An antibody Fv against an LprI-like domain

An aspartate on one of the target's helices is the hub of this site, with the antibody's heavy-chain loops gathered around it. The target is a lysozyme inhibitor LprI-like N-terminal domain-containing protein from Alphaproteobacteria. Every structure and every effect on binding described here is computed, not measured.

Target sequence: MIILSSLLLTAQAAAGMPDCADPQVQSEMNICAHREWEQADAELNALWPQMRAIMQREDGYAVEDDQPGYWESLLEAQRAWIAYRDAHCRLSSYDARGGTMQPFLHSTCMTVLTERRTEELRELTRNQMSGEAKPGTEN

Starting Fv: VH: EVQLVESGGGLVQPGGSLRLSCAASGFTFISFMSSWVRQAPGKGLEWVSVIIYSGTTYYADSVKGRFTISRHNSKNTLYLQMNSLRAEDTAVYYCARYKNGLAVWGQGTTVTVSS VL: DIVMTQSPSFLSASVGDRVTITCRASQGIGYDLAWYQQKPGKAPKLLIYAASNLQSGVPSRFSGSGSGTEFTLTISSLQPEDFATYYCQQLNFLKQKTFGQGTKLEIK

Modelled complex:
Amino acid sequence: MIILSSLLLTAQAAAGMPDCADPQVQSEMNICAHREWEQADAELNALWPQMRAIMQREDGYAVEDDQPGYWESLLEAQRAWIAYRDAHCRLSSYDARGGTMQPFLHSTCMTVLTERRTEELRELTRNQMSGEAKPGTEN
Amino acid sequence: EVQLVESGGGLVQPGGSLRLSCAASGFTFISFMSSWVRQAPGKGLEWVSVIIYSGTTYYADSVKGRFTISRHNSKNTLYLQMNSLRAEDTAVYYCARYKNGLAVWGQGTTVTVSS
Amino acid sequence: DIVMTQSPSFLSASVGDRVTITCRASQGIGYDLAWYQQKPGKAPKLLIYAASNLQSGVPSRFSGSGSGTEFTLTISSLQPEDFATYYCQQLNFLKQKTFGQGTKLEIK
Repeated sequence: MIILSSLLLTAQAAAGMPDCADPQVQSEMNICAHREWEQADAELNALWPQMRAIMQREDGYAVEDDQPGYWESLLEAQRAWIAYRDAHCRLSSYDARGGTMQPFLHSTCMTVLTERRTEELRELTRNQMSGEAKPGTEN
Repeated sequence: EVQLVESGGGLVQPGGSLRLSCAASGFTFISFMSSWVRQAPGKGLEWVSVIIYSGTTYYADSVKGRFTISRHNSKNTLYLQMNSLRAEDTAVYYCARYKNGLAVWGQGTTVTVSS
Repeated sequence: DIVMTQSPSFLSASVGDRVTITCRASQGIGYDLAWYQQKPGKAPKLLIYAASNLQSGVPSRFSGSGSGTEFTLTISSLQPEDFATYYCQQLNFLKQKTFGQGTKLEIK
């Protein structure tokens, strides 16, 4: 819902996939950088169900106040982060606005921010991801 | 009006090392991509290196493996570490900030590599 | 590598002349070309970006055109302050930002 991987370049490049070890032209660099971001996005998306489960479990404990719960707060934070990521990477790509390397600047920014966010989320729940699962209460 | 000021140039023997710095003064110019460009005496401009927002770096073949570009974002400072210097590295070194081209340049710092 | 070749390397002209400098890329670079002016003892100054866009503060007598492999810088009516060396630079391929060898424009 919040984190989606959307890729059009890999489908269009399937017949002529570049060797991303050493791209020789800017268009290959652009495709390879987008692929790298897709991998970072996929890693974040793979983490997300665990983040949700942990936060919803925390919400299962009784707390008497009018503040938002853990899941609602994380979801709000993630939506704000997506808006920040998209706007910031658009801004950082404007160094080459309208140029052939603009997509490369955009994708490399997206990768860095997405990898950083994944690590932030892991740090938030490091002690909660011991690998032990309890039978959950029905939500 | 943004000013870029290079420093750290000087005379160095072949095989030596030098670290150039580039600091911005005046009001901030929005740019995430920075380059070093050099000019040997009586010669044309030669692009040396670039760093982009992500921290990814690229180098001219003539300096690859010997020079390292880096930056300190909180100090708004760009660096060029030059190792294994050669006589052909003798030049004025400019830092420049990219905005649809190299839009802002420093005045340059001179590096002389000589015995 | 993308090789940028300027012509002529040297040009002598009079105030009021129309001057054209050519830059040729060894492979297609789209519109990813910049022009710079450099006066002796000074840093270069960006004139034109994206082949034809005039940088802020640059007089309208300067213009750029071209795409792909062939580009021109034109000064429509040469002024005394325009005597300088001019460089083109390809900005297409991030791994190298190759300059042309320069064109020195001198007063006749």

Numbering is sequential along each chain. The aspartate is target D95, which initially hydrogen-bonds to the backbones of heavy-chain F32, M33 and N100. The light chain meets target T100 and the stretch from D22 to M29, and both chains touch target M101 and F104. Each step is compared with the parent sequence, the best design up to that point.

Step 1. Once light-chain N92→H is considered, binding is expected to decrease sharply. Histidine keeps the asparagine's hydrogen bond to target T100 and adds packing against T100 and Q26. However, heavy-chain F32 loses its backbone bond to target D95 and its packing on L91 and S92, while heavy-chain Y53 gains target V112. The larger ring may shift how the Fv sits. The mutation is dropped.

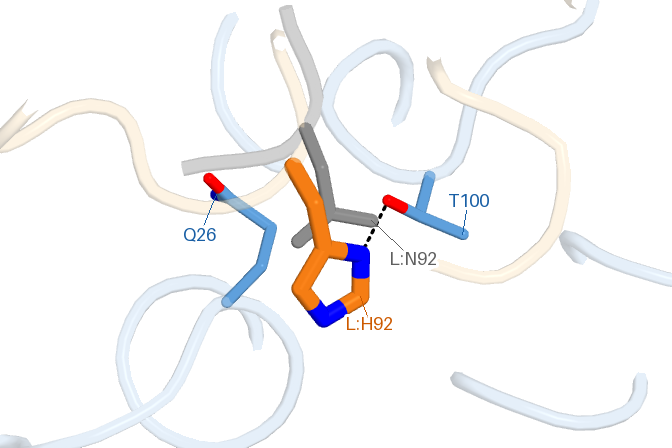
Light-chain N92→H beside target Q26 and T100, with the old side chain gray, the new one orange and target residues blue. Only one of the repeated predictions is pictured each time, with dashes for its possible hydrogen bonds; the text counts only contacts that most of the models share.

Step 2. Heavy-chain F32→Y and S54→G come with light-chain F93→A, and predicted binding worsens greatly. The tyrosine only grazes the helix where phenylalanine lay against target L91, S92 and D95. Glycine gives up target T108, and alanine surrenders nearly all of the ring's contact with target Q24 through M29. Hydrogen bonds from light-chain D32 and N92 to target T100 also disappear. Lost packing is a plausible cause, though no single mutation can be blamed. The parent sequence stands.

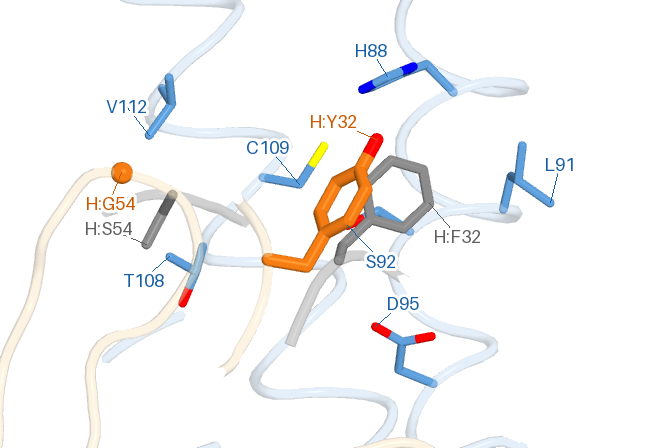
Heavy-chain F32→Y and S54→G with target residues including L91, S92, D95 and T108.

Step 3. With heavy-chain F32→I and light-chain N92→S and L94→W, the binder is predicted to hold the target far less avidly. The variant has no reliable modelled placement, so its contacts cannot be read. Tryptophan might crowd the space leucine filled among target M29, M101 and F104, but the other mutations also alter residues that touched the target. None is kept.

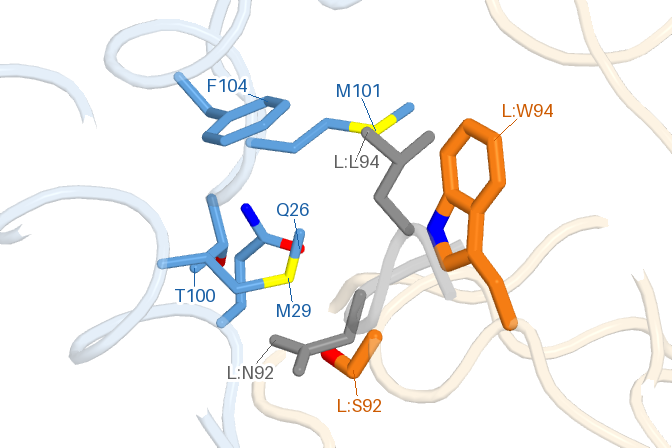
Light-chain L94→W and N92→S, laid onto the earlier design's pose, near target Q26, M29, T100, M101 and F104.

Step 4. Under heavy-chain K99→R, predicted affinity moves upward. Lysine and arginine in this CDR-H3 position both merely brush target D95, and neighbouring heavy-chain Y98 loses its packing on target A96 and M101. Arginine keeps a positive charge near the aspartate, but the contacts do not explain the gain. The mutation enters the parent sequence.

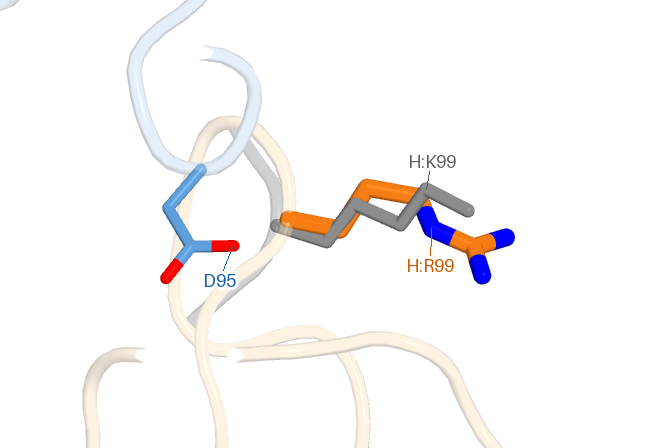
Heavy-chain K99→R near target D95.

Step 5. In the model, the variant with heavy-chain Y58→D and light-chain L91→A looks like a step backward. Tyrosine rested on target M29, whereas aspartate finds no lasting partner; a short, charged side chain probably suits that greasy surface poorly. Alanine, like the leucine before it, only skims target M101. Heavy-chain Y98 regains M101, but light-chain L94 and K95 lose their hydrogen bonds to target Q26 and P23, respectively. The two mutations cannot be judged separately, and both are dropped.

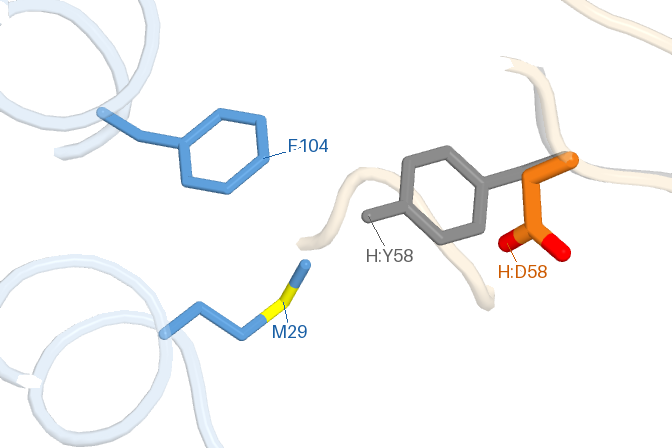
Heavy-chain Y58→D beside target M29 and F104.

Step 6. If light-chain N92→H is made again, now alongside heavy-chain R99, binding is predicted to be much poorer. Both asparagine and histidine hydrogen-bond to and pack against target T100, and nothing is lost elsewhere. The contacts offer no explanation, so the heavy-chain disturbance in step 1 cannot be the whole story. Asparagine stays.

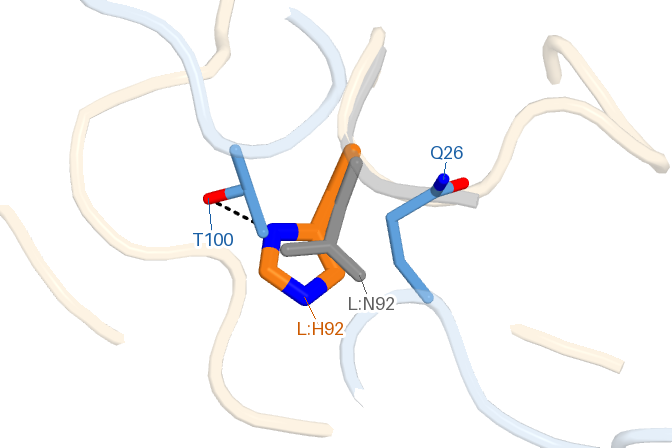
Light-chain N92→H with target Q26 and T100.

Step 7. Once heavy-chain Y58→F and light-chain K97→L are introduced, binding is expected to increase. Phenylalanine keeps target M29 and also reaches F104, while light-chain L94 lets go of M29. The new leucine touches target M101 more lightly than lysine did. Removing a hydroxyl and a charge beside this hydrophobic patch may make it easier to bury, although neither mutation is tested alone. Both join the parent sequence.

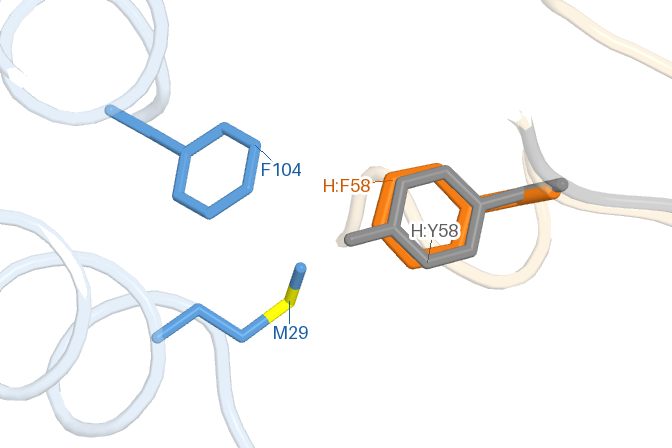
Heavy-chain Y58→F with target M29 and F104.

Step 8. For heavy-chain Y53→G, predicted binding holds. Tyrosine hydrogen-bonded to target H88 and lay against H88, S92 and C109, whereas glycine barely reaches S92. Heavy-chain S54 gains a hydrogen bond to target T108 as heavy-chain I52 loses its packing there. The new bond may compensate, or the ring may contribute less than its contacts suggest. The parent sequence keeps tyrosine.

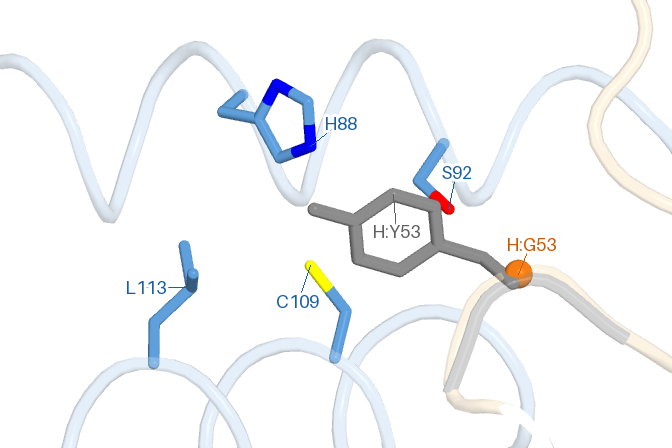
Heavy-chain Y53→G near target H88, S92 and C109.

Step 9. With light-chain G30→D, the binder is expected to bind about as before. Glycine in this CDR-L1 position had no persistent contact, and aspartate adds a hydrogen bond to target T100. That threonine already bonds with light-chain D32, and another bond may only repay the cost of stripping water from a carboxylate. The mutation is not retained.

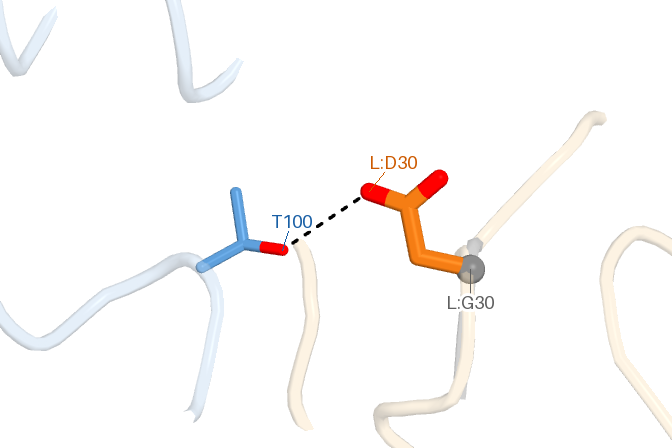
Light-chain G30→D beside target T100.

Step 10. Under heavy-chain I52→V and light-chain L94→I, computed affinity scarcely moves. The shorter valine keeps target L105 but loses F104 and T108. Isoleucine reproduces leucine's backbone bond to target Q26 and its packing on M101 and F104. Heavy-chain Y53 and S54 pick up target V112, and light-chain L97 settles against target M101, perhaps offsetting the losses. The parent sequence is unchanged.

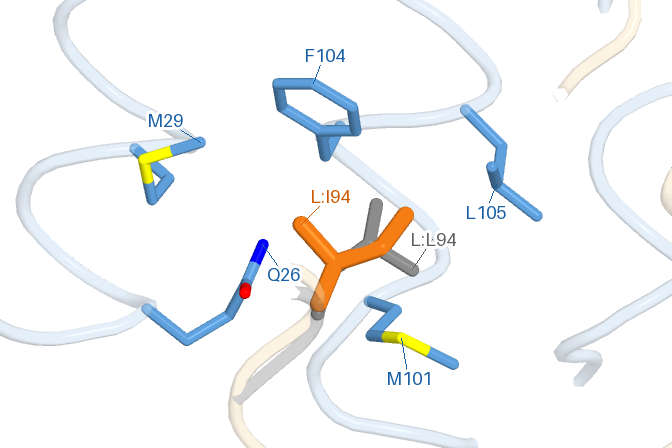
Light-chain L94→I among target Q26, M29, M101, F104 and L105.

Step 11. The variant combining heavy-chain I30→V with light-chain L91→V and L94→I looks like an improvement in predicted binding. Both valines withdraw a little, the heavy-chain one from a faint touch on target D95 and the light-chain one from packing on target M101. Isoleucine preserves leucine's contacts and adds packing on target Q26. Heavy-chain Y98 now lies against target D95 and A96, and heavy-chain S54 against target V112. Trimming may let the loops seat better, but the credit belongs to the combination, and all three mutations are carried forward.

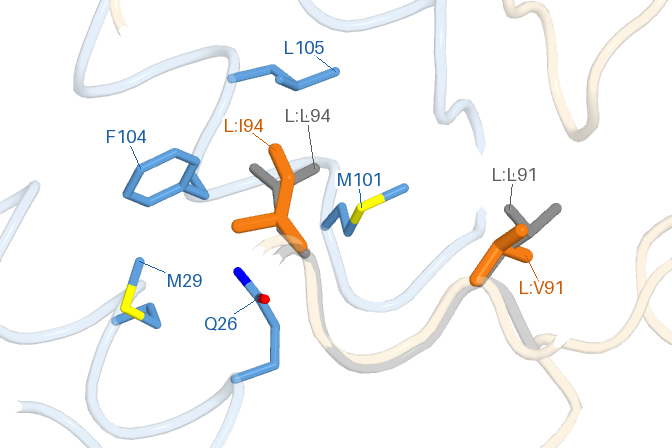
Light-chain L94→I and L91→V near target Q26, M101 and F104.

Step 12. If heavy-chain M33→K and S54→F are made, predicted binding is far poorer. Lysine keeps the backbone bond to target D95 but loses methionine's packing on D95, M101 and L105. Phenylalanine leaves target T108 and spreads over C109, V112, L113 and R116, while heavy-chain I52, Y53 and Y98 lose target F104, C109 and M101, respectively. A charge among hydrophobic residues may be costly, and the added ring may displace its neighbours. Neither mutation is kept.

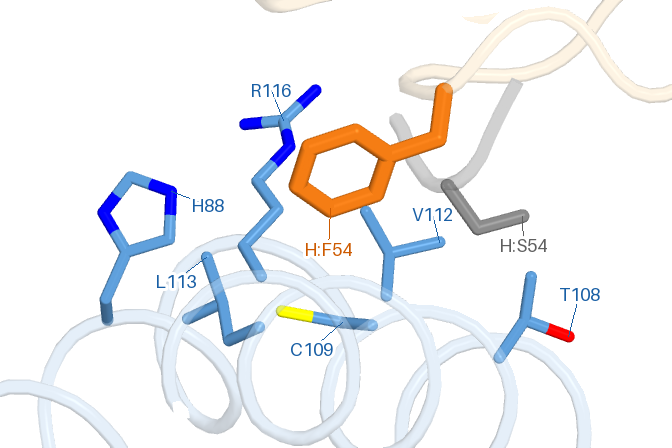
Heavy-chain S54→F with target T108, C109, V112, L113 and R116.

Step 13. Once light-chain I94→M and K95→E are considered, binding is expected to fall steeply. Methionine largely preserves isoleucine's contacts, exchanging packing on target Q26 for L105. Glutamate still touches target M29 but forfeits lysine's salt bridge to D22 and hydrogen bond to the P23 backbone. Placing acid near acid is the likelier cause, though it is not isolated. The parent sequence stands.

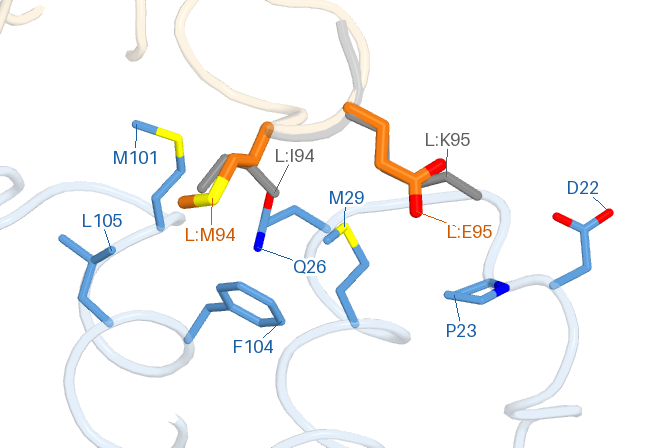
Light-chain I94→M and K95→E with target residues including D22, P23, M29 and L105.

Step 14. For heavy-chain S31→A and M33→N, predicted binding worsens. Alanine loses serine's slight touch on target D95. Asparagine keeps the backbone bond and adds another hydrogen bond to D95, but retains only part of methionine's packing, losing target M101. Heavy-chain Y53 also leaves target S92. Together with step 12, this suggests that polar contact is a poor substitute for methionine's hydrophobic reach. Both mutations are dropped.

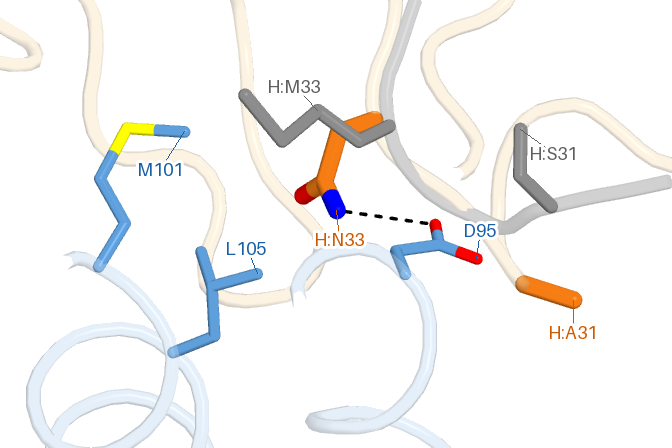
Heavy-chain M33→N and S31→A near target D95, M101 and L105.

The best design is the one from step 11, carrying heavy-chain I30→V, Y58→F and K99→R and light-chain L91→V, L94→I and K97→L. It is predicted to bind far better than the starting Fv, and its interface is modelled with confidence.

Final Fv: VH: EVQLVESGGGLVQPGGSLRLSCAASGFTFVSFMSSWVRQAPGKGLEWVSVIIYSGTTFYADSVKGRFTISRHNSKNTLYLQMNSLRAEDTAVYYCARYRNGLAVWGQGTTVTVSS VL: DIVMTQSPSFLSASVGDRVTITCRASQGIGYDLAWYQQKPGKAPKLLIYAASNLQSGVPSRFSGSGSGTEFTLTISSLQPEDFATYYCQQVNFIKQLTFGQGTKLEIK

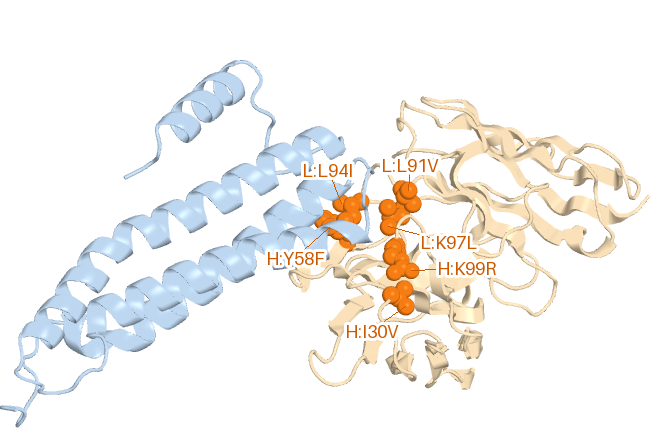
The final complex, with the target pale blue, the binder pale orange and side chains that differ from the start as orange spheres.

The predictions favor a binder that holds target D95 through the backbones of heavy-chain F32, M33 and N100, with arginine preferred over lysine at heavy-chain 99. They favor nonpolar cover for target M29, M101, F104 and L105: methionine at heavy-chain 33, phenylalanine at heavy-chain 58, and aliphatic side chains at heavy-chain 52 and light-chain 94 and 97. At the edges, the best design keeps the rings of heavy-chain F32 and light-chain F93, light-chain D32 bonded to target T100, and the positive charge of light-chain K95 at target D22. Heavy-chain 53 and light-chain 30 appear tolerant of the substitutions tried.

The clearest thing to avoid is histidine at light-chain 92. On the weaker evidence of combined mutations, the predictions also disfavor charged or polar replacements at heavy-chain 33, acids at heavy-chain 58 or light-chain 95, and bulky rings at heavy-chain 54 or light-chain 94. An extra hydrogen bond does not by itself promise better predicted binding.